Q: What is the target, and where does the minibinder sit on it?

Target sequence: MKLQARSLNPGCVTAEVFLVEQAFSFIGDFDPQTGALLIPHHPRYGESLAGKALVCPGGKGGTMAPFLIYEAFQQGNAPAAIICNRADPILFESAMAIDIPIFDSFDGDVLALFTQGQLVEINGEDIAIEAC

Starting binder: DLLLEWARRNYPVPSADPEELERKLREKLELLRELAEDHGMIIVTVPVGDGPIPVLIFLEDTDDPEEAARRIVRLLRELFGDGALNANRGAANQ

Predicted complex (target, then binder):
């Protein structure tokens, strides 16, 4: 099923959804040395974002975040895509720093549109999920 | 334009045509500027050895965005070494 969204950077990737149900920053919420989520009490605390499609409602700043994701990318620990409701410039720069697709402005809340572990297919500026 | 020169090295825009490349890079930078403005941030360009580095700064967090940006660059060098500051980061992403 093709979704309606704005493509801020294109790419070709198939990845599993990793849901982060709150505002996210690569500085503080993420370990570049392992790819692990570091949000205390989160159900997926310590699980790796590496190669996943990160789905979060939006960023929460951290001017150093693009540099941290670049470090993670060099070690193979970066996510493969970013999906959010409204991108901030730091999430955008993070995606550009490692050349991964980033989408925002979906027709609906990304936390309702995507399910943990679901496969998402990104082809250029298009993003799709399997119909269940 | 120092920001454009940085983007040319760091943003992943394929093009065989120099004019098309510059147009696409300017579109990405305009998008970045619009996103920054919408979120109360400013892009500050910090000169370093291999060329300028853009840093996004929240205007409400400081009276001196240029010093805040220089502080961020110093911290990056301490945490990640001089490699994080190299102007050819985009080439390594290819």
């Amino acid at each position: 099923m093709k979704l309606q969204a704005r493509s801020l950077n294109p790419g070709c990737v198939t990845a599993e959804v990793f849901l982060v149900e709150q505002a996210f920053s690569f500085i503080g919420d993420f370990d570049p040395q392992t790819g692990a989520l570091l949000i205390p009490h989160h159900p997926r605390y310590g699980e790796s974002l590496a190669g996943k499609a990160l789905v979060c409602p939006g960023g929460k700043g951290g001017t150093m975040a693009p540099f941290l994701i670049y470090e993670a990318f060099q070690q193979g620990n970066a996510p493969a895509a970013i999906i959010c409701n409204r991108a901030d410039p730091i999430l955008f720069e993070s995606a550009m720093a490692i050349d991964i697709p980033i989408f925002d402005s979906f027709d609906g809340d990304v936390l309702a549109l995507f399910t943990q572990g679901q496969l998402v297919e990104i082809n250029g500026e298009d993003i799709a999920i399997e119909a269940c | 334009d120092l920001l454009l020169e940085w983007a040319r090295r760091n943003y992943p825009v394929p093009s065989a045509d120099p004019e098309e490349l510059e147009r696409k890079l300017r579109e990405k930078l305009e998008l970045l500027r619009e996103l920054a403005e919408d979120h109360g941030m400013i892009i500050v360009t910090v000169p370093v050895g291999d060329g300028p580095i853009p840093v996004l700064i929240f205007l409400e967090d400081t009276d001196d965005p240029e010093e805040a940006a220089r502080r961020i660059v110093r911290l990056l060098r301490e945490l990640f070494g001089d490699g994080a500051l190299n102007a050819n980061r985009g080439a390594a992403n290819q």

A: It is a phosphomevalonate dehydratase small subunit-like domain-containing protein from Pseudomonadota. The binder's helix 2 lies against target Leu8, Pro89, Phe92 and Met96, while its helices 3 and 4 meet target Met64, Phe67, Tyr70 and Glu71. All structures and binding effects here are predicted, not measured. Each mutant is built on and compared with the baseline, the best design so far.

Q: What happens with Leu76 to Met and Arg89 to Lys in the binder?

A: Predicted binding is essentially unchanged, so the baseline stays. In helix 3, methionine keeps leucine's contacts with target Met64 and Phe67. In helix 4, lysine loses arginine's packing against target Phe67, Tyr70 and Ala97, perhaps offset by binder Phe80 reaching target Met64.

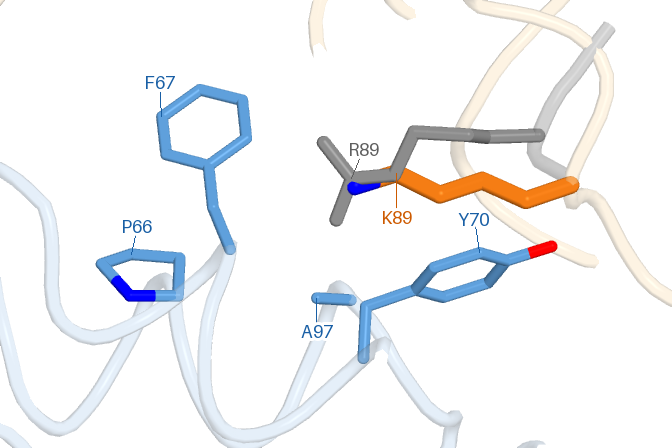
Arg89 to Lys, with the old side chain gray, the new one orange, and target Phe67, Tyr70 and Ala97 blue. Dashes in these pictures mark polar contacts in a single prediction; a bond that most other predictions lack is treated as absent in the text.

Q: And Phe80 to Lys with Asn93 to Val?

A: Computed binding holds level, and neither is kept. Position 80 trades packing against target Leu68 and Glu71 for a salt bridge to that glutamate, possibly an even exchange. Binder Asn93 has only glancing contacts to lose.

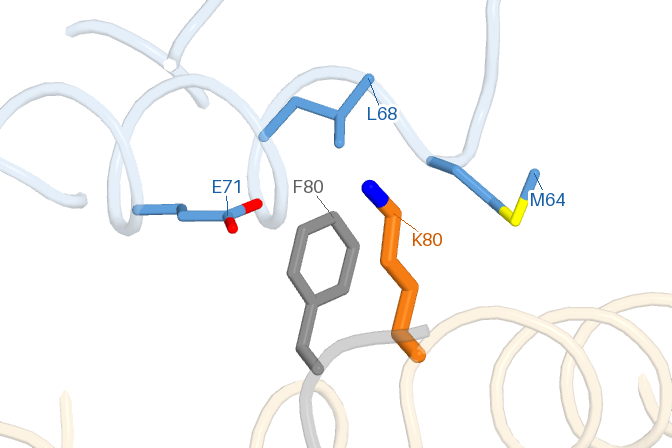
Phe80 to Lys beside target Met64, Leu68 and Glu71.

Q: What about Lys28 to Tyr and Leu35 to Asp, in helix 2?

A: Predicted affinity decreases, and the mutant cannot be placed reliably. Lys28 normally hydrogen-bonds to the target's Leu8 backbone and rests against its Met96, while Leu35 covers target Pro89 and Phe92. Losing the lysine or putting charge on that nonpolar patch could each be responsible.

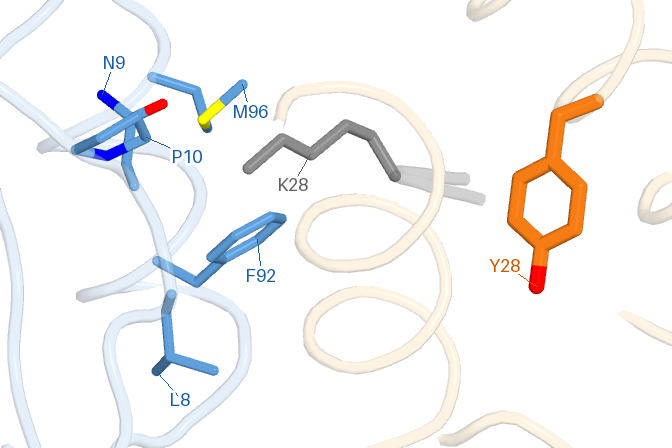
Lys28 to Tyr, overlaid on the baseline pose, near target Leu8 and Met96.

Q: How do Arg89 to Glu and Ala92 to Leu fare?

A: Computed binding goes down sharply, leaving no dependable pose. Binder Ala92 only grazes target Tyr70. Since the mutant with lysine at 89 is tolerated, the charge reversal or the added bulk at 92 seems a likelier cause than lost arginine packing.

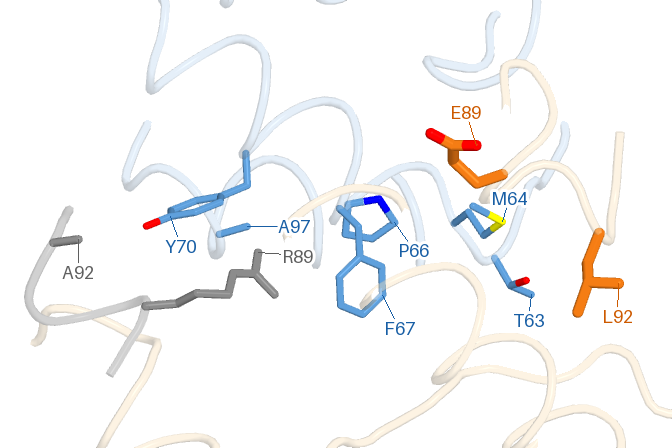
Arg89 to Glu and Ala92 to Leu, overlaid on the baseline pose, near target Phe67, Tyr70 and Ala97.

Q: What of Leu32 to Ala with His39 to Glu?

A: Predicted binding is greatly reduced, and the placement is uncertain. Both original helix 2 residues touch target Pro89. Alanine may leave that surface uncovered, and glutamate may be repelled by target Asp88, which the histidine lies against.

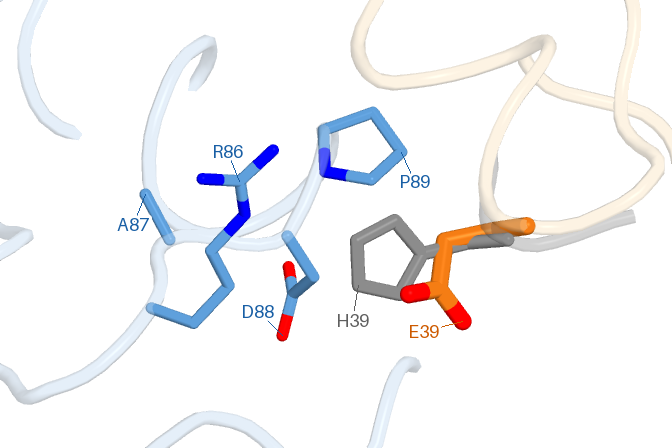
His39 to Glu near target Arg86, Asp88 and Pro89.

Q: What does Lys28 to Ala do alone?

A: Predicted affinity decreases steeply, with no trustworthy pose. This isolates the lysine's importance, probably because a methyl group can neither hydrogen-bond to the target's Leu8 backbone nor reach its Met96.

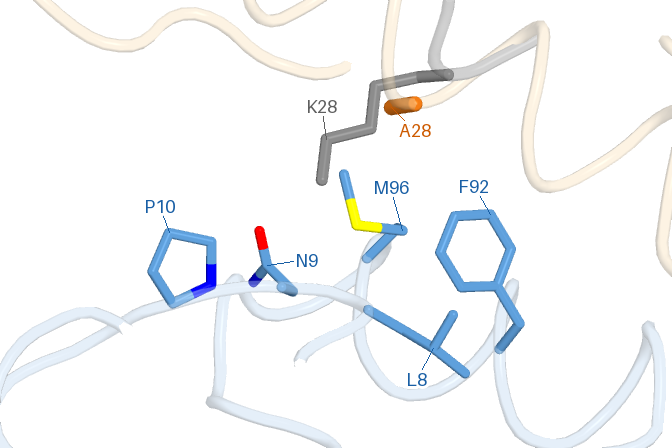
Lys28 to Ala near target Leu8, Asn9 and Met96.

Q: And Lys28 to Pro?

A: Computed binding again goes far down, and the arrangement is unresolved. Proline removes the same long, charged side chain and may also distort helix 2.

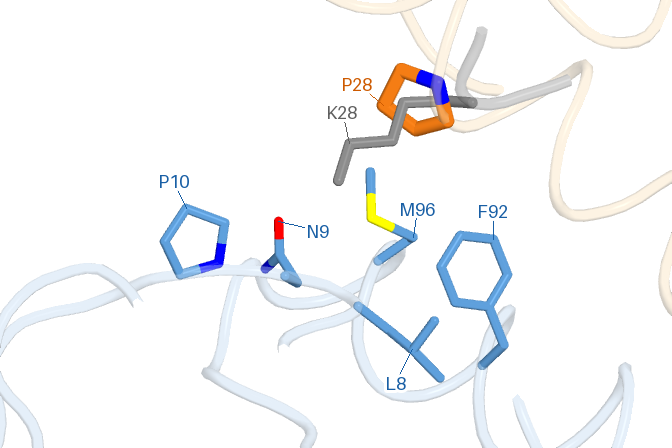
Lys28 to Pro near target Leu8, Asn9 and Met96.

Q: How about Lys28 to Arg with Ile57 to Asn?

A: Predicted binding is much reduced, without a reliable pose. Arginine keeps the charge, but its broader tip may fit poorly. Ile57, in strand 2, only brushes target Thr63, though a polar replacement could unsettle the binder's fold. The two effects cannot be separated.

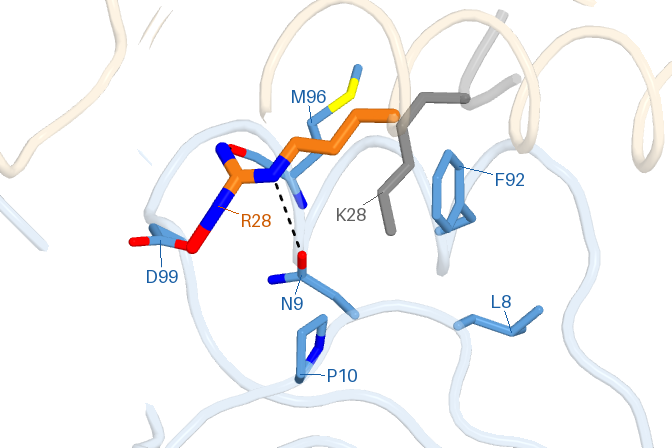
Lys28 to Arg near target Leu8, Met96 and Asp99.

Q: What follows from Leu79 to Arg, in helix 3?

A: Predicted affinity increases greatly, and this mutant becomes the baseline. Leucine hardly reaches target Met64, whereas arginine lies against it and forms a salt bridge with target Glu71. A long carbon stem with a positive tip apparently suits a nonpolar patch bordered by an acid. Binder Phe80 and Leu85 also gain contact with target Phe67.

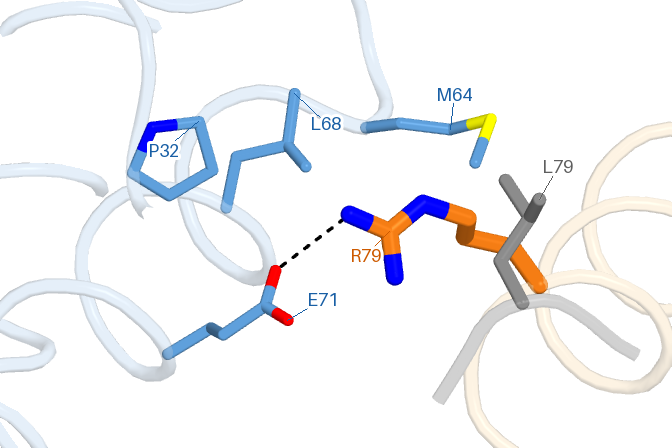
Leu79 to Arg beside target Met64, Leu68 and Glu71.

Q: And Leu76 to Ile with Ala87 to Arg?

A: Predicted binding is improved, and both join the baseline. Isoleucine retains contact with target Met64 and Phe67, while the loop arginine reaches target Tyr70, which alanine does not. Binder Leu75 now meets target Met64, and binder Leu85 leaves target Phe67. Either replacement could supply the gain.

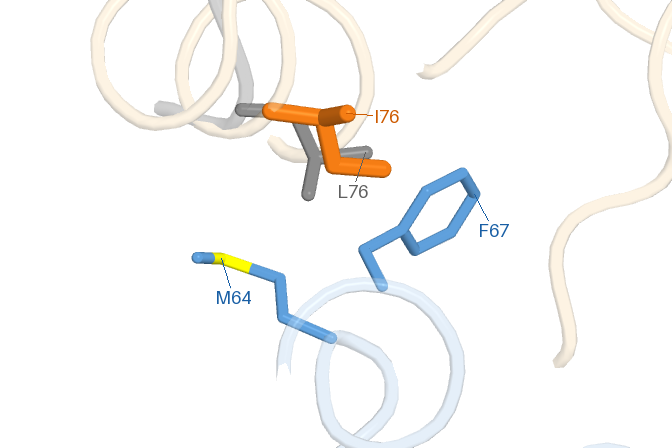
Leu76 to Ile beside target Met64 and Phe67.

Q: What about Lys28 to Arg with Leu35 to Glu?

A: Computed binding goes down. In this baseline, Lys28 also hydrogen-bonds to target Asn9. Arginine keeps that bond and touches target Pro10, but loses target Leu8 and Met96. Glu35 exchanges nonpolar packing for salt bridges with target Arg6 and Arg86, and binder Tyr11 shifts its hydrogen bond from target Glu93 to Asn9. The new contacts apparently fail to repay the losses.

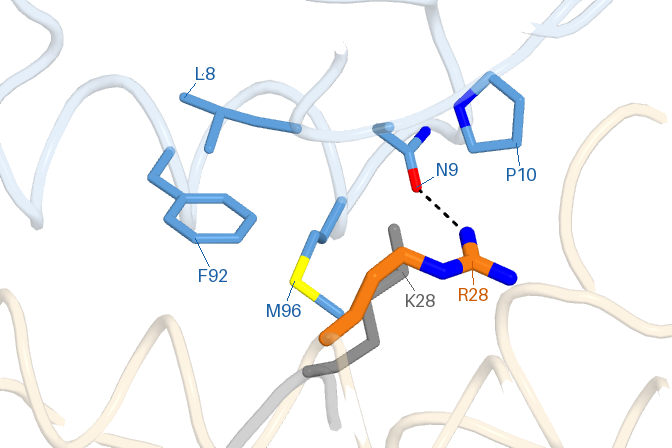
Lys28 to Arg beside target Leu8, Asn9, Pro10 and Met96.

Q: How do Leu32 to Phe and His39 to Tyr compare?

A: Predicted affinity decreases. Phenylalanine adds contact with target Pro89, but tyrosine loses the contact histidine now makes with target Arg86. Binder Tyr11 and Pro12 also let go of target Glu93 and Met96, respectively, suggesting that the larger rings disturb the fit.

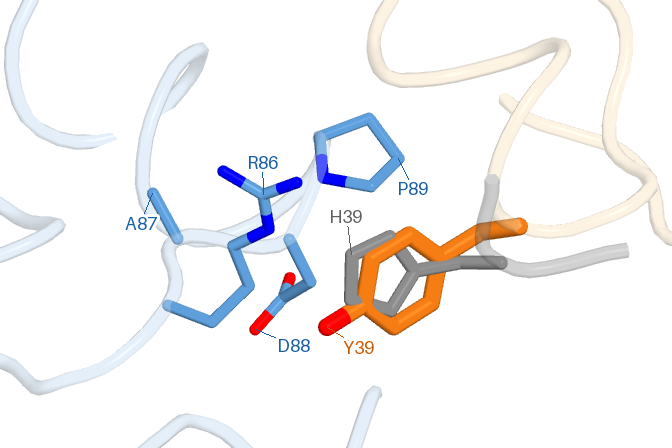
His39 to Tyr beside target Arg86, Asp88 and Pro89.

Q: What does Leu75 to Arg do?

A: Predicted binding is about the same, so leucine stays. Either side chain rests on target Met64 from helix 3, and this arginine finds no salt-bridge partner on the target.

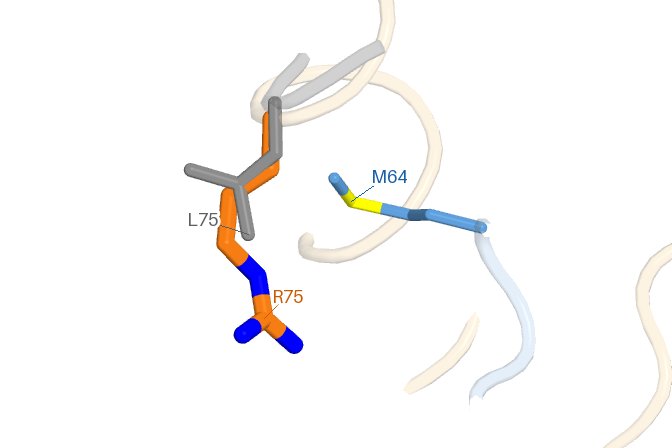
Leu75 to Arg beside target Met64.

Q: And Ser15 to Asp, in a loop, with Pro47 to Arg, in strand 1?

A: Predicted binding is reduced. Neither position steadily touches the target before or after, so direct contacts offer no explanation. Elsewhere, binder His39 loses target Arg86, and binder Leu75 loses target Met64.

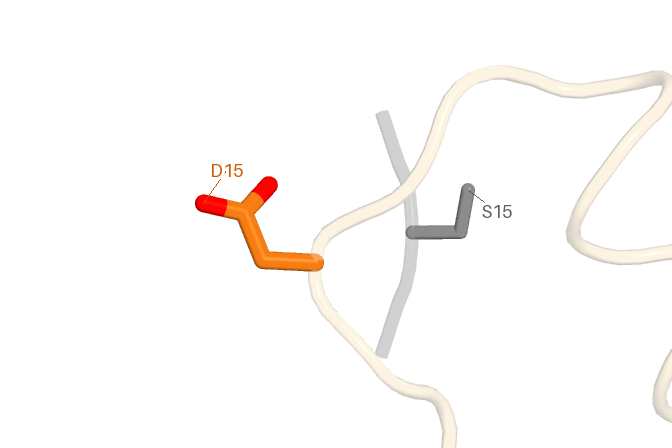
Ser15 to Asp, with no target residue close enough to draw.

Q: What happens with Leu31 to Pro and Phe80 to Met?

A: Computed binding goes down heavily, and the binder shifts position. Proline keeps target Phe92 but loses target Leu8, and may bend helix 2. Methionine keeps target Leu68 and Glu71 but gives up target Met64 and Phe67. Both faces of the site lose packing, so either replacement could be at fault.

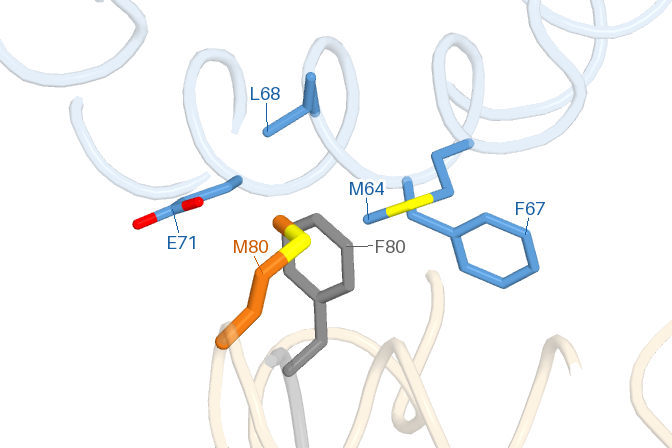
Phe80 to Met near target Met64, Phe67, Leu68 and Glu71.

Q: How about Pro12 to Ser with Phe58 to Arg?

A: Computed binding goes up, and both enter the baseline. The loop serine stays against target Asp99 but loses target Met96. In strand 2, arginine only skims target Gly61, where phenylalanine packs. These thinner contacts do not explain the gain.

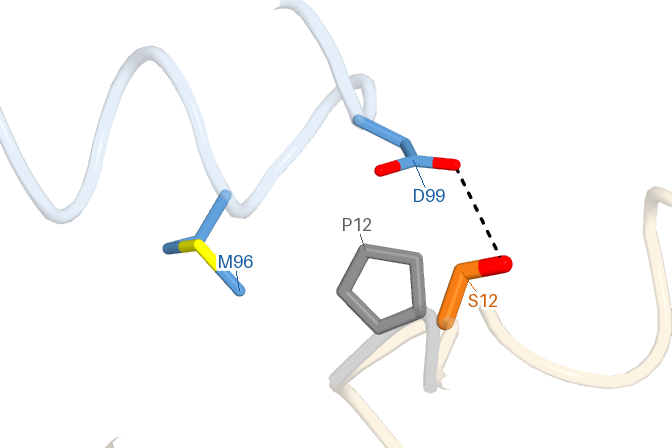
Pro12 to Ser near target Met96 and Asp99.

Q: What of Ala36 to His with Ile72 to Thr?

A: Predicted affinity decreases sharply, and the pose becomes uncertain. Ala36, in helix 2, sits against target Pro89, where histidine may be too large. Ile72, in helix 3, meets target Thr63, and the smaller, polar threonine may weaken that packing.

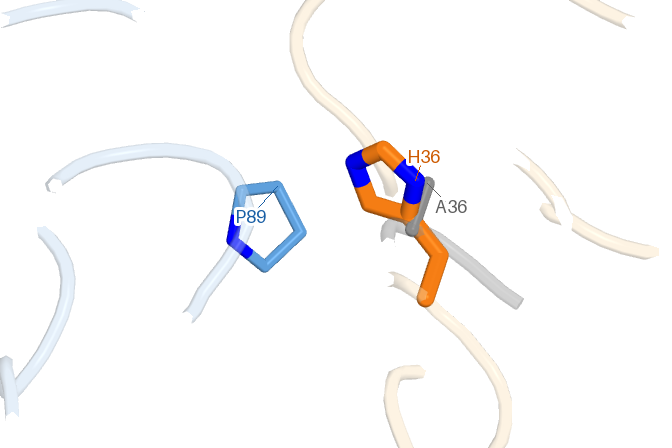
Ala36 to His near target Pro89.

Q: And Trp6 to His, in helix 1, with Ser12 to Asn?

A: Predicted binding is effectively unchanged, and neither is kept. Histidine gains a hydrogen bond to target Glu93, and asparagine to target Asp99. Such bonds may do little more than replace bonds to water.

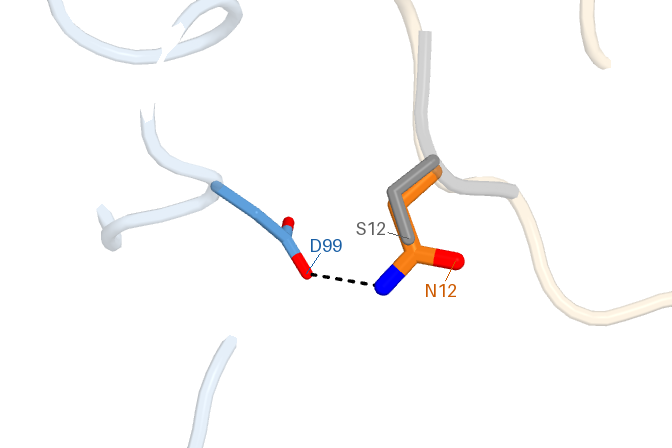
Ser12 to Asn beside target Asp99.

Q: Which design ranks highest overall?

A: The one carrying Pro12 to Ser, Phe58 to Arg, Leu76 to Ile, Leu79 to Arg and Ala87 to Arg. Its predicted binding is greatly improved over the start, and its interface is modelled with confidence.

Its sequence: DLLLEWARRNYSVPSADPEELERKLREKLELLRELAEDHGMIIVTVPVGDGPIPVLIRLEDTDDPEEAARRIVRLIRERFGDGALNRNRGAANQ

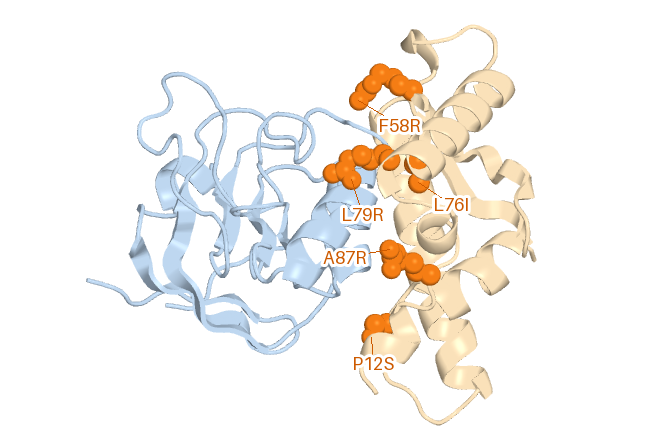
The final complex, with the target pale blue, the binder pale orange and side chains that differ from the start as orange spheres.

Q: What does this target want from a binder?

A: On helix 2, the predictions favor lysine at 28, hydrogen-bonding to the target's Leu8 backbone and Asn9. They also favor leucines at 31, 32 and 35, a small Ala36 and His39 over the patch around target Pro89 and Phe92, though that evidence comes from paired replacements.

On helix 3, they favor nonpolar Ile76 and Phe80 against target Phe67 and, most clearly, Arg79 spanning target Met64 and Glu71. Binder Arg87 and Arg89 cover target Tyr70.

They argue against replacing Lys28, putting proline in helix 2, adding bulk near target Pro89, or placing acids at binder positions 35, 39 and 89. Extra polar contacts alone do not ensure better predicted binding, and a salt bridge seems most useful when the nonpolar packing around it is preserved.